The binder covers a patch on the peptidyl-prolyl cis-trans isomerase Pin4 where the start of a helix, bearing a phenylalanine and a serine, lies beside a glycine-containing turn between two strands. Lysines give both parts of this surface a positive charge. The binder is a 64-residue minibinder that meets the patch with two helices.

Target sequence: MGKGNAKNSGGGDKKSKAKAGDAKDDSKGKMKGAQSVNVRHILCEKFSKKEEALEKIRNGAKFDEVAREYSEDKARQGGSLGWKSKGELELPFEEVAFSLEQSTTGNPKIGEAKTGYGYHIIMVEGRK

Starting binder sequence: LREVLRRVERAEEDAKEAYAYLKEAKKSMNGRRAEEAERILRMIEDIIDDLFKMEMILKRLIAQ

This is the structural model for those sequences.
Amino acid sequence: MGKGNAKNSGGGDKKSKAKAGDAKDDSKGKMKGAQSVNVRHILCEKFSKKEEALEKIRNGAKFDEVAREYSEDKARQGGSLGWKSKGELELPFEEVAFSLEQSTTGNPKIGEAKTGYGYHIIMVEGRK
Amino acid sequence: LREVLRRVERAEEDAKEAYAYLKEAKKSMNGRRAEEAERILRMIEDIIDDLFKMEMILKRLIAQ
Repeated sequence: MGKGNAKNSGGGDKKSKAKAGDAKDDSKGKMKGAQSVNVRHILCEKFSKKEEALEKIRNGAKFDEVAREYSEDKARQGGSLGWKSKGELELPFEEVAFSLEQSTTGNPKIGEAKTGYGYHIIMVEGRK
Repeated sequence: LREVLRRVERAEEDAKEAYAYLKEAKKSMNGRRAEEAERILRMIEDIIDDLFKMEMILKRLIAQ
């Protein structure tokens, strides 16, 4: 089970931070590289709670509604953290967030990260 | 400390794999067998959480 970090199996690690050289090459380059993301997350301390939340999202529940029920951070805001620039987030969270495509709470594209705070399910509503 | 971290991370992945397999197998169980499978699943969940906590502590110690 390779869910340790982002849920993006082998391909997901092509996101930022590959190492070396990549920082100079803007091959995805039509974007100047996002400097900020408008991000939501669901934070759970327990694995079982995070898995339950994830299952609901995969079965079609809206991300913000699941966050209100399950998240241990910003639950009343549907998990919304607002706009965040690089350097403002825990590194594992930031790596996932900046790799995600923009999506909506009704059709979220999600990633997963682990931090000292627990298990995160993450989506991005904006990039700029 | 890095070798200990690698072992803990491996154990965490193995535990998640066992969890997934048992969860799937439980779908075809009933009665007492399903109840015992559920007990094991709850134990594995706790093990995963403990391994995760160990991973975080080890990473902090290594960063010092």

Every structure and outcome here comes from computation, and none from a laboratory measurement. Each step mutates the reference, meaning the best binder so far, and is compared with it. Mutations are carried forward only when the variant becomes the new reference.

## Step 1: Glu45Trp

Glu45, on the binder's second helix, rests against target Phe47 and Ser48. What does Glu45Trp do?

Prediction: The mutation is predicted to be very harmful. The binder can no longer be placed reliably, perhaps because a bulky ring suits this site less than an acid does.

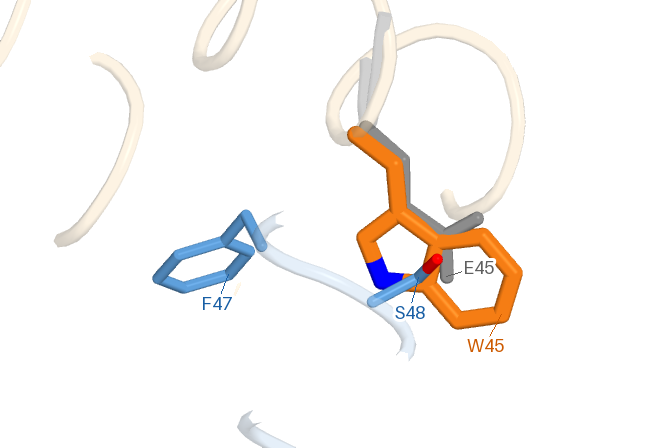
Glu45Trp beside target Phe47 and Ser48, with the old side chain gray, the new one orange and target residues blue. The close-ups each come from a single predicted structure, whose polar contacts are dashed; the text follows the consensus of the predictions, so the two can differ.

## Step 2: Lys16Gln

Lys16, on the binder's first helix, touches target Phe47 and lies near target Lys114. How does Lys16Gln fare?

Prediction: Predicted affinity rises, and this variant becomes the reference. Glutamine keeps the contact with target Phe47 and, being neutral, probably relieves repulsion between the two lysines.

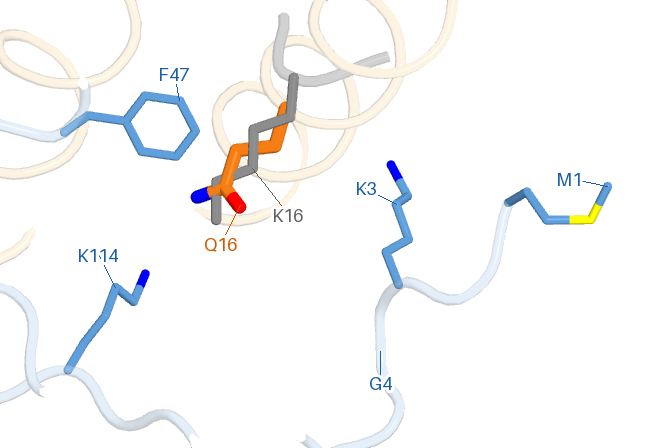
Lys16Gln with target Phe47 and Lys114.

## Step 3: Glu45Asp

Glu45Asp shortens the acid lying against target Phe47 and Ser48. Does one carbon matter?

Prediction: Predicted affinity is about unchanged, so the reference stays. In a shifted pose, aspartate forms a salt bridge with target Lys46 and hydrogen bonds with target Ser48. Losses elsewhere, including the bridge from binder Lys23 to target Glu51, may offset these gains.

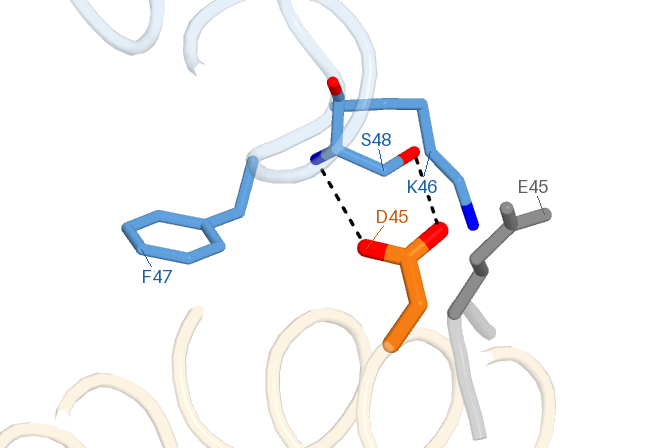
Glu45Asp with target Lys46, Phe47 and Ser48.

## Step 4: Asp49His and Phe52Tyr

On the second helix, binder Asp49 touches target Lys46 and hydrogen-bonds to the target's Tyr119 and Phe47 backbone. Binder Phe52 lies against target Lys114, Gly118 and Tyr119. What follows from Asp49His with Phe52Tyr?

Prediction: The pair is predicted to be harmless, but brings no gain and is not kept. The binder shifts, histidine meets target Glu45, and tyrosine hydrogen-bonds to the backbone of target Thr115, Gly116 and Gly118. One set of hydrogen bonds seems to replace another.

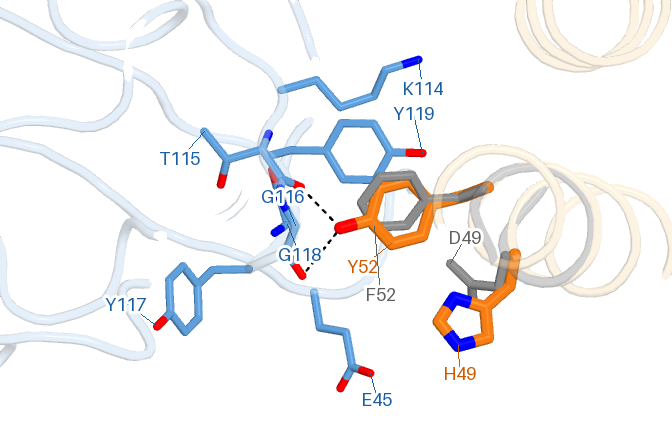
Phe52Tyr and Asp49His with target Glu45 and Lys114 through Tyr119, the old binder overlaid on the new pose.

## Step 5: Glu55Pro

Binder Glu55, in the second helix, forms a salt bridge with target Lys114. What is the effect of Glu55Pro?

Prediction: Predicted affinity falls sharply, and no dependable pose emerges. Proline removes the charge, but it also lacks the backbone hydrogen that helices rely on, so a distorted helix may be the larger problem.

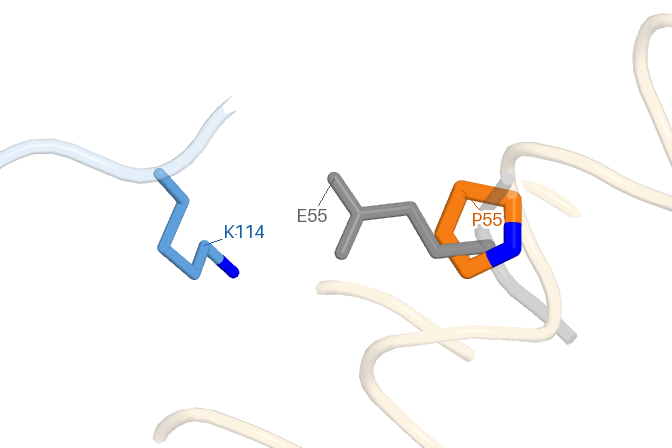
Glu55Pro with target Lys114, the variant placed on the earlier pose.

## Step 6: Glu13Trp and Ile48Lys

Binder Glu13 has no lasting target contact, while binder Ile48 presses against target Phe47. How do Glu13Trp and Ile48Lys perform together?

Prediction: This is a much poorer predicted binder, with an uncertain placement. Putting a charge where a hydrophobic side chain meets the ring is a plausible cause, although neither mutation is tested alone.

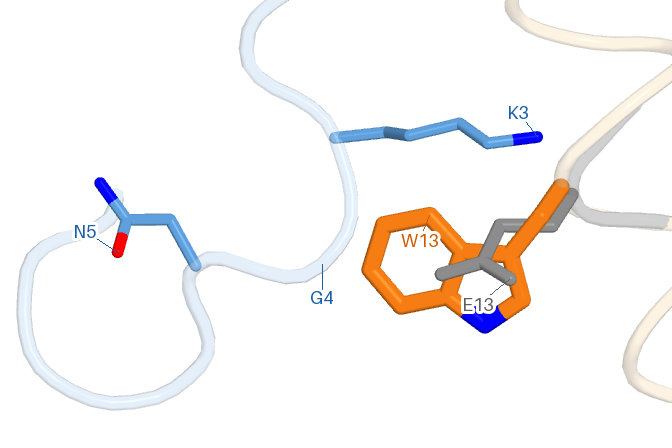
Glu13Trp with target Lys3, Gly4 and Asn5, the variant placed on the earlier pose.

## Step 7: Glu12Met, Phe52Gln and Glu55Lys

Binder Glu12 and Glu55 pair with target Lys114 from different helices, and binder Phe52 touches the same lysine. What happens with Glu12Met, Phe52Gln and Glu55Lys?

Prediction: The combination is predicted to be severely harmful and yields no trustworthy pose. Target Lys114 loses two acids and a ring while gaining a positive neighbour, which could explain the result.

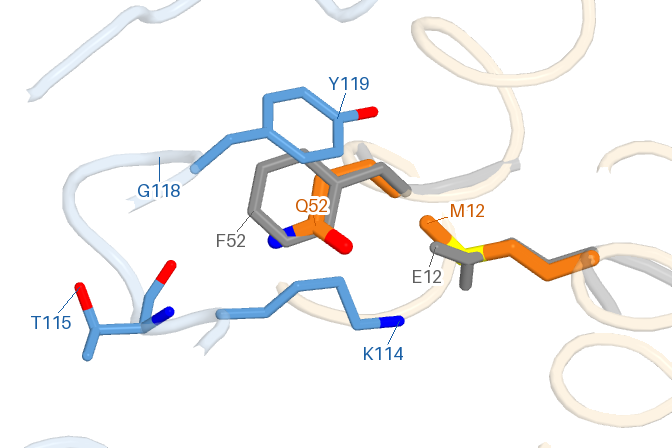
Phe52Gln and Glu12Met with target Lys114, Gly118 and Tyr119, shown on the earlier pose.

## Step 8: Arg10Lys and Glu45Asp

Binder Arg10, on the first helix, has no regular target partner, and binder Glu45 touches target Phe47 and Ser48. What do Arg10Lys and Glu45Asp do?

Prediction: Predicted affinity holds about level, and neither is kept. Binder Lys10 finds no partner either, while aspartate again engages target Lys46 and Ser48. The accompanying shift costs binder Asp49 its hydrogen bonds, possibly cancelling the benefit.

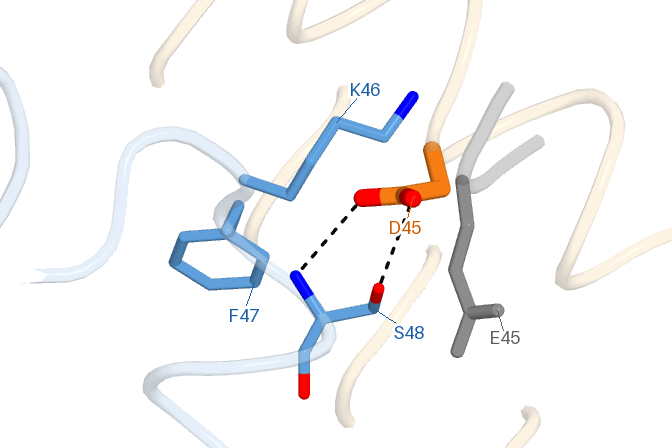
Glu45Asp beside target Lys46, Phe47 and Ser48.

## Step 9: Tyr21Leu, Glu45Leu and Ile48Tyr

Binder Glu45 and Ile48 both touch target Phe47, whereas binder Tyr21 makes no consistent contact. How does the design respond to Tyr21Leu, Glu45Leu and Ile48Tyr?

Prediction: It becomes a far poorer predicted binder, without a settled pose. Losing the acid or crowding target Phe47 may be responsible, but the three effects cannot be separated.

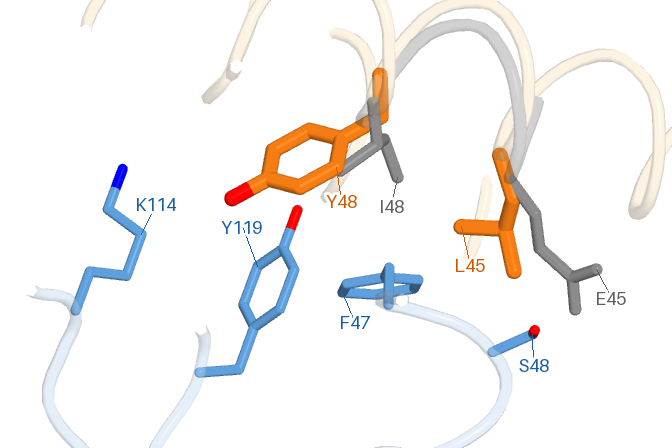
Ile48Tyr and Glu45Leu with target Phe47 and Ser48, shown on the earlier pose.

## Step 10: Lys53Arg and Glu55Met

Binder Lys53 sits near the similarly charged target Lys46, and binder Glu55 pairs with target Lys114. What comes of Lys53Arg with Glu55Met?

Prediction: Predicted affinity falls. The binder shifts, and neither new side chain holds a target contact. The missing negative charge near target Lys114 may contribute, though arginine could also play a part.

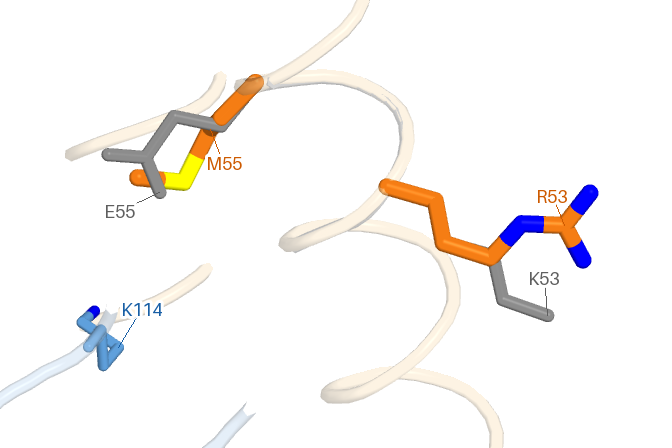
Lys53Arg and Glu55Met with target Lys114, the old binder overlaid on the new pose.

## Step 11: Asp14Asn, Phe52His and Lys53Ala

Binder Asp14 has no persistent contact, binder Phe52 covers target Lys114, Gly118 and Tyr119, and binder Lys53 neighbours target Lys46. What is expected of Asp14Asn, Phe52His and Lys53Ala?

Prediction: Together they are predicted to be harmful. In the altered pose, histidine reaches target Lys114 and Tyr119 but not Gly118. Its smaller, more polar ring may cost more than removing a repulsive lysine returns.

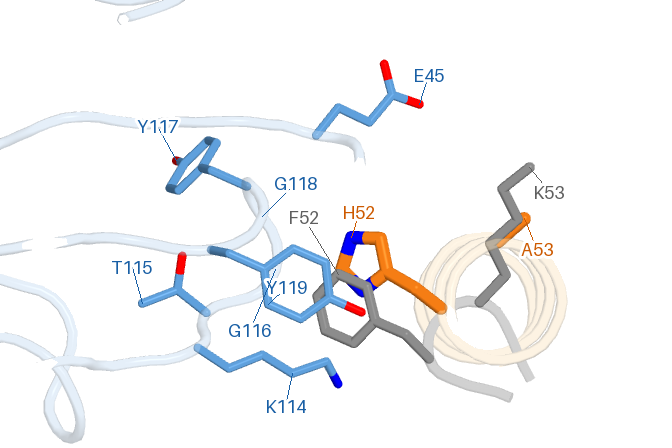
Phe52His and Lys53Ala with target Glu45 and Lys114 through Tyr119.

## Step 12: Glu13Phe, Asp49Phe and Glu55Leu

Binder Glu13 lacks a stable partner, binder Asp49 hydrogen-bonds to target Phe47 and Tyr119, and binder Glu55 pairs with target Lys114. What if Glu13Phe, Asp49Phe and Glu55Leu make all three hydrophobic?

Prediction: Predicted affinity falls steeply, leaving the pose unresolved. Removing several acids probably weakens the match to a surface bearing lysines and exposed backbone.

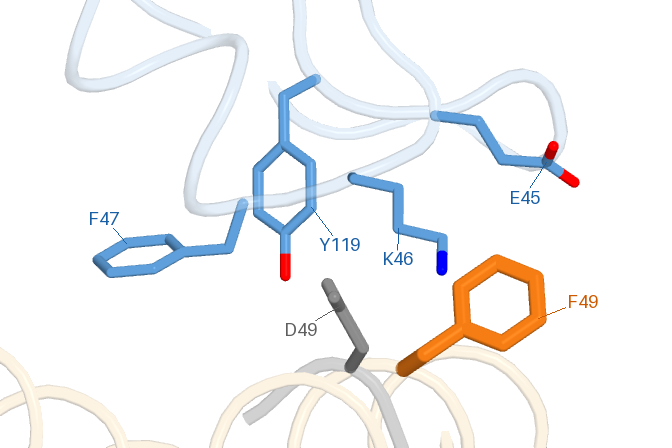
Asp49Phe with target Glu45, Lys46, Phe47 and Tyr119.

## Step 13: Gln16Met, Tyr21Phe and Phe52Asn

Binder Gln16 touches target Phe47, binder Tyr21 has no lasting contact, and binder Phe52 lies on target Lys114, Gly118 and Tyr119. How do Gln16Met, Tyr21Phe and Phe52Asn fare?

Prediction: The variant is a poorer predicted binder. After a shift, methionine touches target Phe47 and Tyr119, while asparagine only hydrogen-bonds to target Lys114. Lost aromatic packing at binder position 52 is a likely contributor.

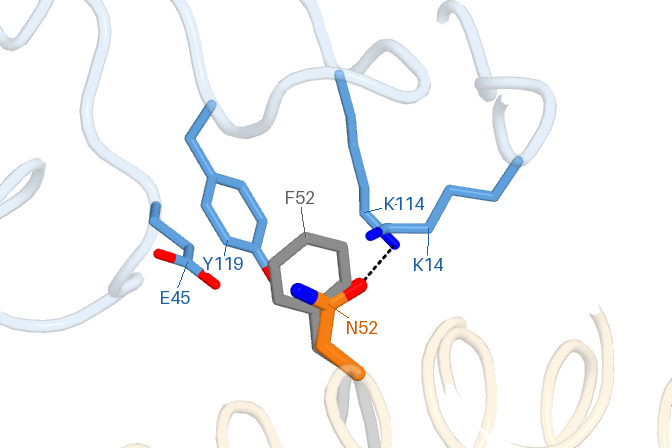
Phe52Asn with target Lys114 and Tyr119, the old binder overlaid on the new pose.

## Step 14: Gln16Asp and Glu17Lys

Binder Gln16 leans on target Phe47, while binder Glu17 has no regular partner. What do Gln16Asp and Glu17Lys change?

Prediction: They are predicted to be harmless, and the reference stays. Aspartate only grazes target Phe47, and binder Glu55 loses its bridge to target Lys114. The contacts do not explain why this costs so little.

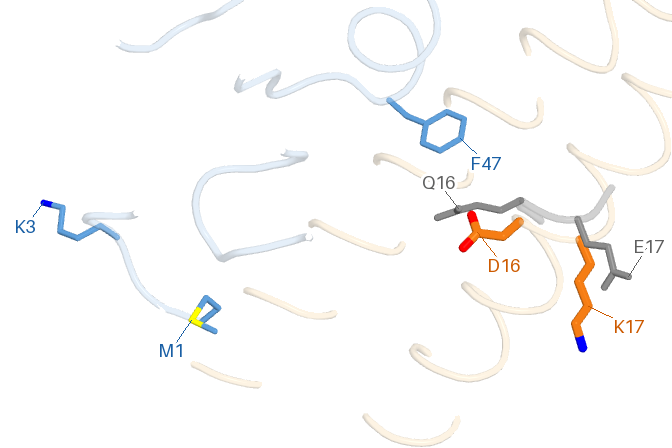
Gln16Asp and Glu17Lys with target Met1, Lys3 and Phe47.

## Step 15: Glu45Asp, Asp49His and Phe52Tyr

Between them, binder Glu45, Asp49 and Phe52 touch target Lys46, Phe47, Ser48, Lys114, Gly118 and Tyr119. What happens when Glu45Asp, Asp49His and Phe52Tyr are combined?

Prediction: The trio is predicted to be helpful and joins Lys16Gln in the reference. Aspartate engages target Lys46 and Ser48, histidine touches target Glu45 and Lys46, and tyrosine hydrogen-bonds to the backbone of the target's turn. Binder Asp46 also gains a bridge to target Lys46. Steps 3 and 4 each shift the pose without net benefit, so perhaps the combination pays for shifting once and collects both sets of bonds.

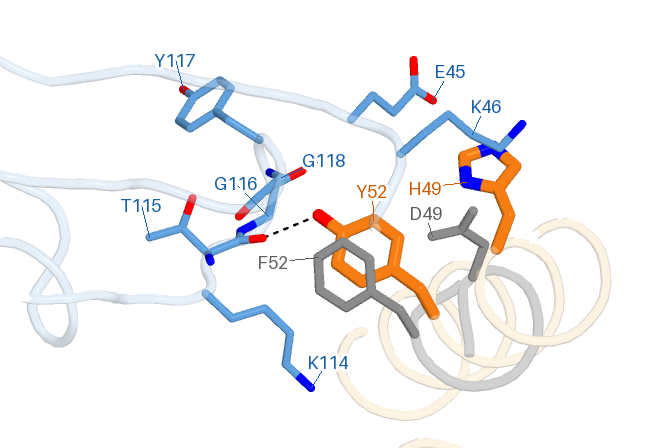
Phe52Tyr and Asp49His with target Glu45, Lys46 and Lys114 through Gly118.

## Step 16: Gln16Glu, His49Glu and Tyr52Phe

Binder Gln16 now contacts target Phe47 and Tyr119, binder His49 touches target Glu45 and Lys46, and binder Tyr52 bonds to the turn. What follows from Gln16Glu, His49Glu and Tyr52Phe?

Prediction: Predicted affinity falls a long way. The pose moves, and although the glutamates bridge to target Lys114 and Lys46, phenylalanine merely touches target Gly116. The new salt bridges apparently cannot offset the losses, which include the tyrosine hydroxyl's bonds.

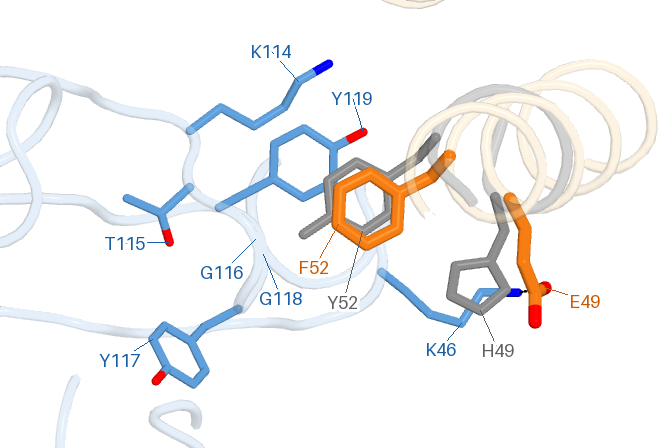
Tyr52Phe and His49Glu with target Lys46 and Lys114 through Tyr119.

## Step 17: Ala20Val and Met43Lys

Neither Ala20 on the binder's first helix nor Met43 on its second consistently touches the target. What do Ala20Val and Met43Lys do?

Prediction: They give a better predicted binder, and both enter the reference. Valine reaches target Phe47, and binder Lys27 gains a salt bridge with target Glu55. Binder Lys43 finds no partner, so added packing around the ring is the likelier cause, though it is not isolated.

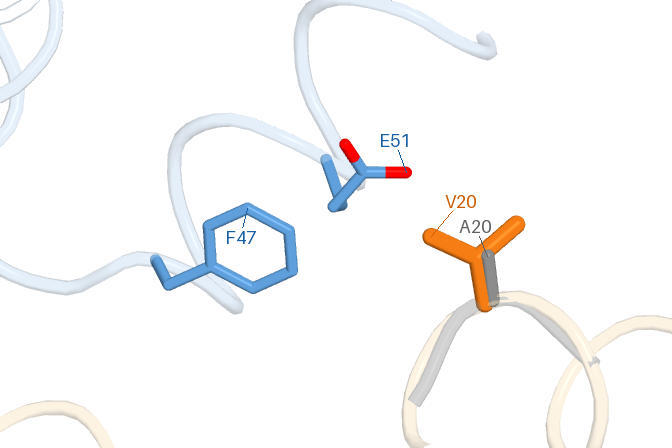
Ala20Val with target Phe47 and Glu51, the old binder overlaid on the new pose.

## Step 18: Gln16Glu and Asp45Glu

Binder Gln16 touches target Phe47 and hydrogen-bonds to target Tyr119, while binder Asp45 engages target Lys46 and Ser48. How do Gln16Glu and Asp45Glu fare?

Prediction: The pair is predicted to be very harmful. As the pose shifts, binder Glu16 trades the bond to target Tyr119 for a bridge to target Lys114. Binder Glu45 still bonds to target Ser48 but loses the bridge to target Lys46. This arrangement may depend on the shorter acid, the neutral amide or both.

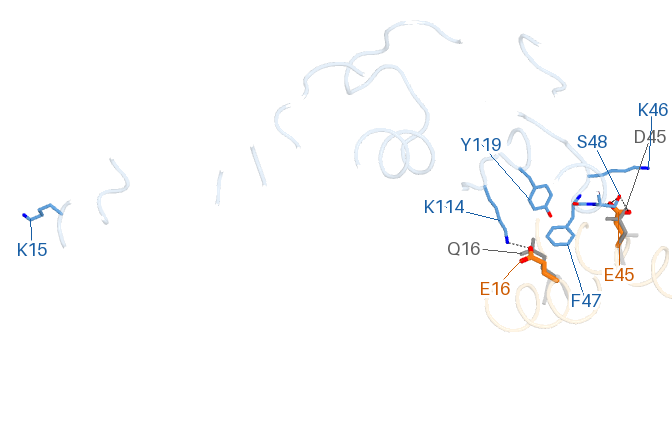
Asp45Glu and Gln16Glu with target Lys46, Phe47, Ser48, Lys114 and Tyr119.

## What the target wants

The best design carries Lys16Gln, Ala20Val, Met43Lys, Glu45Asp, Asp49His and Phe52Tyr. It is a far better predicted binder than the start, and its interface is modelled with confidence.

Final binder sequence: LREVLRRVERAEEDAQEAYVYLKEAKKSMNGRRAEEAERILRKIDDIIHDLYKMEMILKRLIAQ

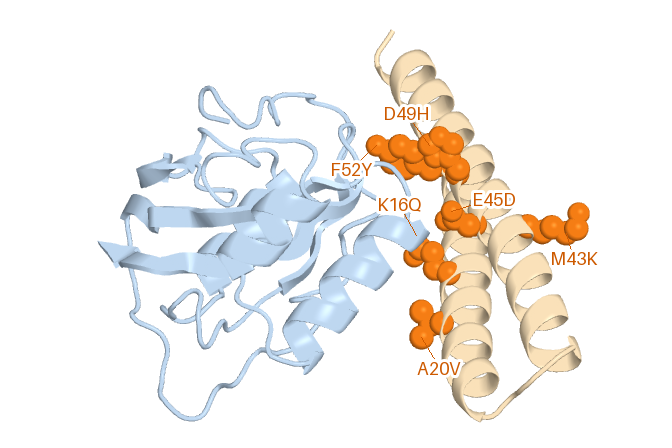
The whole final complex, with the target pale blue, the binder pale orange and side chains that differ from the start as orange spheres.

The predictions favor surrounding target Phe47 with uncharged side chains: binder Gln16, Tyr19, Val20 and Ile48. Along the second helix they favor three binder residues as a set: a short acid at 45 for target Lys46 and Ser48, histidine at 49 against target Glu45 and Lys46, and tyrosine at 52, whose ring lies on target Lys114 while its hydroxyl reaches the backbone of the turn. Complementary charges complete the modelled interface, with binder Glu12 and Glu55 facing target Lys114, and binder Lys23 and Lys27 facing target Glu55.

The predictions disfavor lysine at binder position 16, tryptophan at 45 and proline at 55. Less certainly, because the evidence comes from combined mutations, they argue against a charged or bulky residue at 48, a smaller polar one at 52, glutamate at 16, and stripping the acids that face the target's lysines. An added salt bridge does not by itself ensure higher predicted affinity.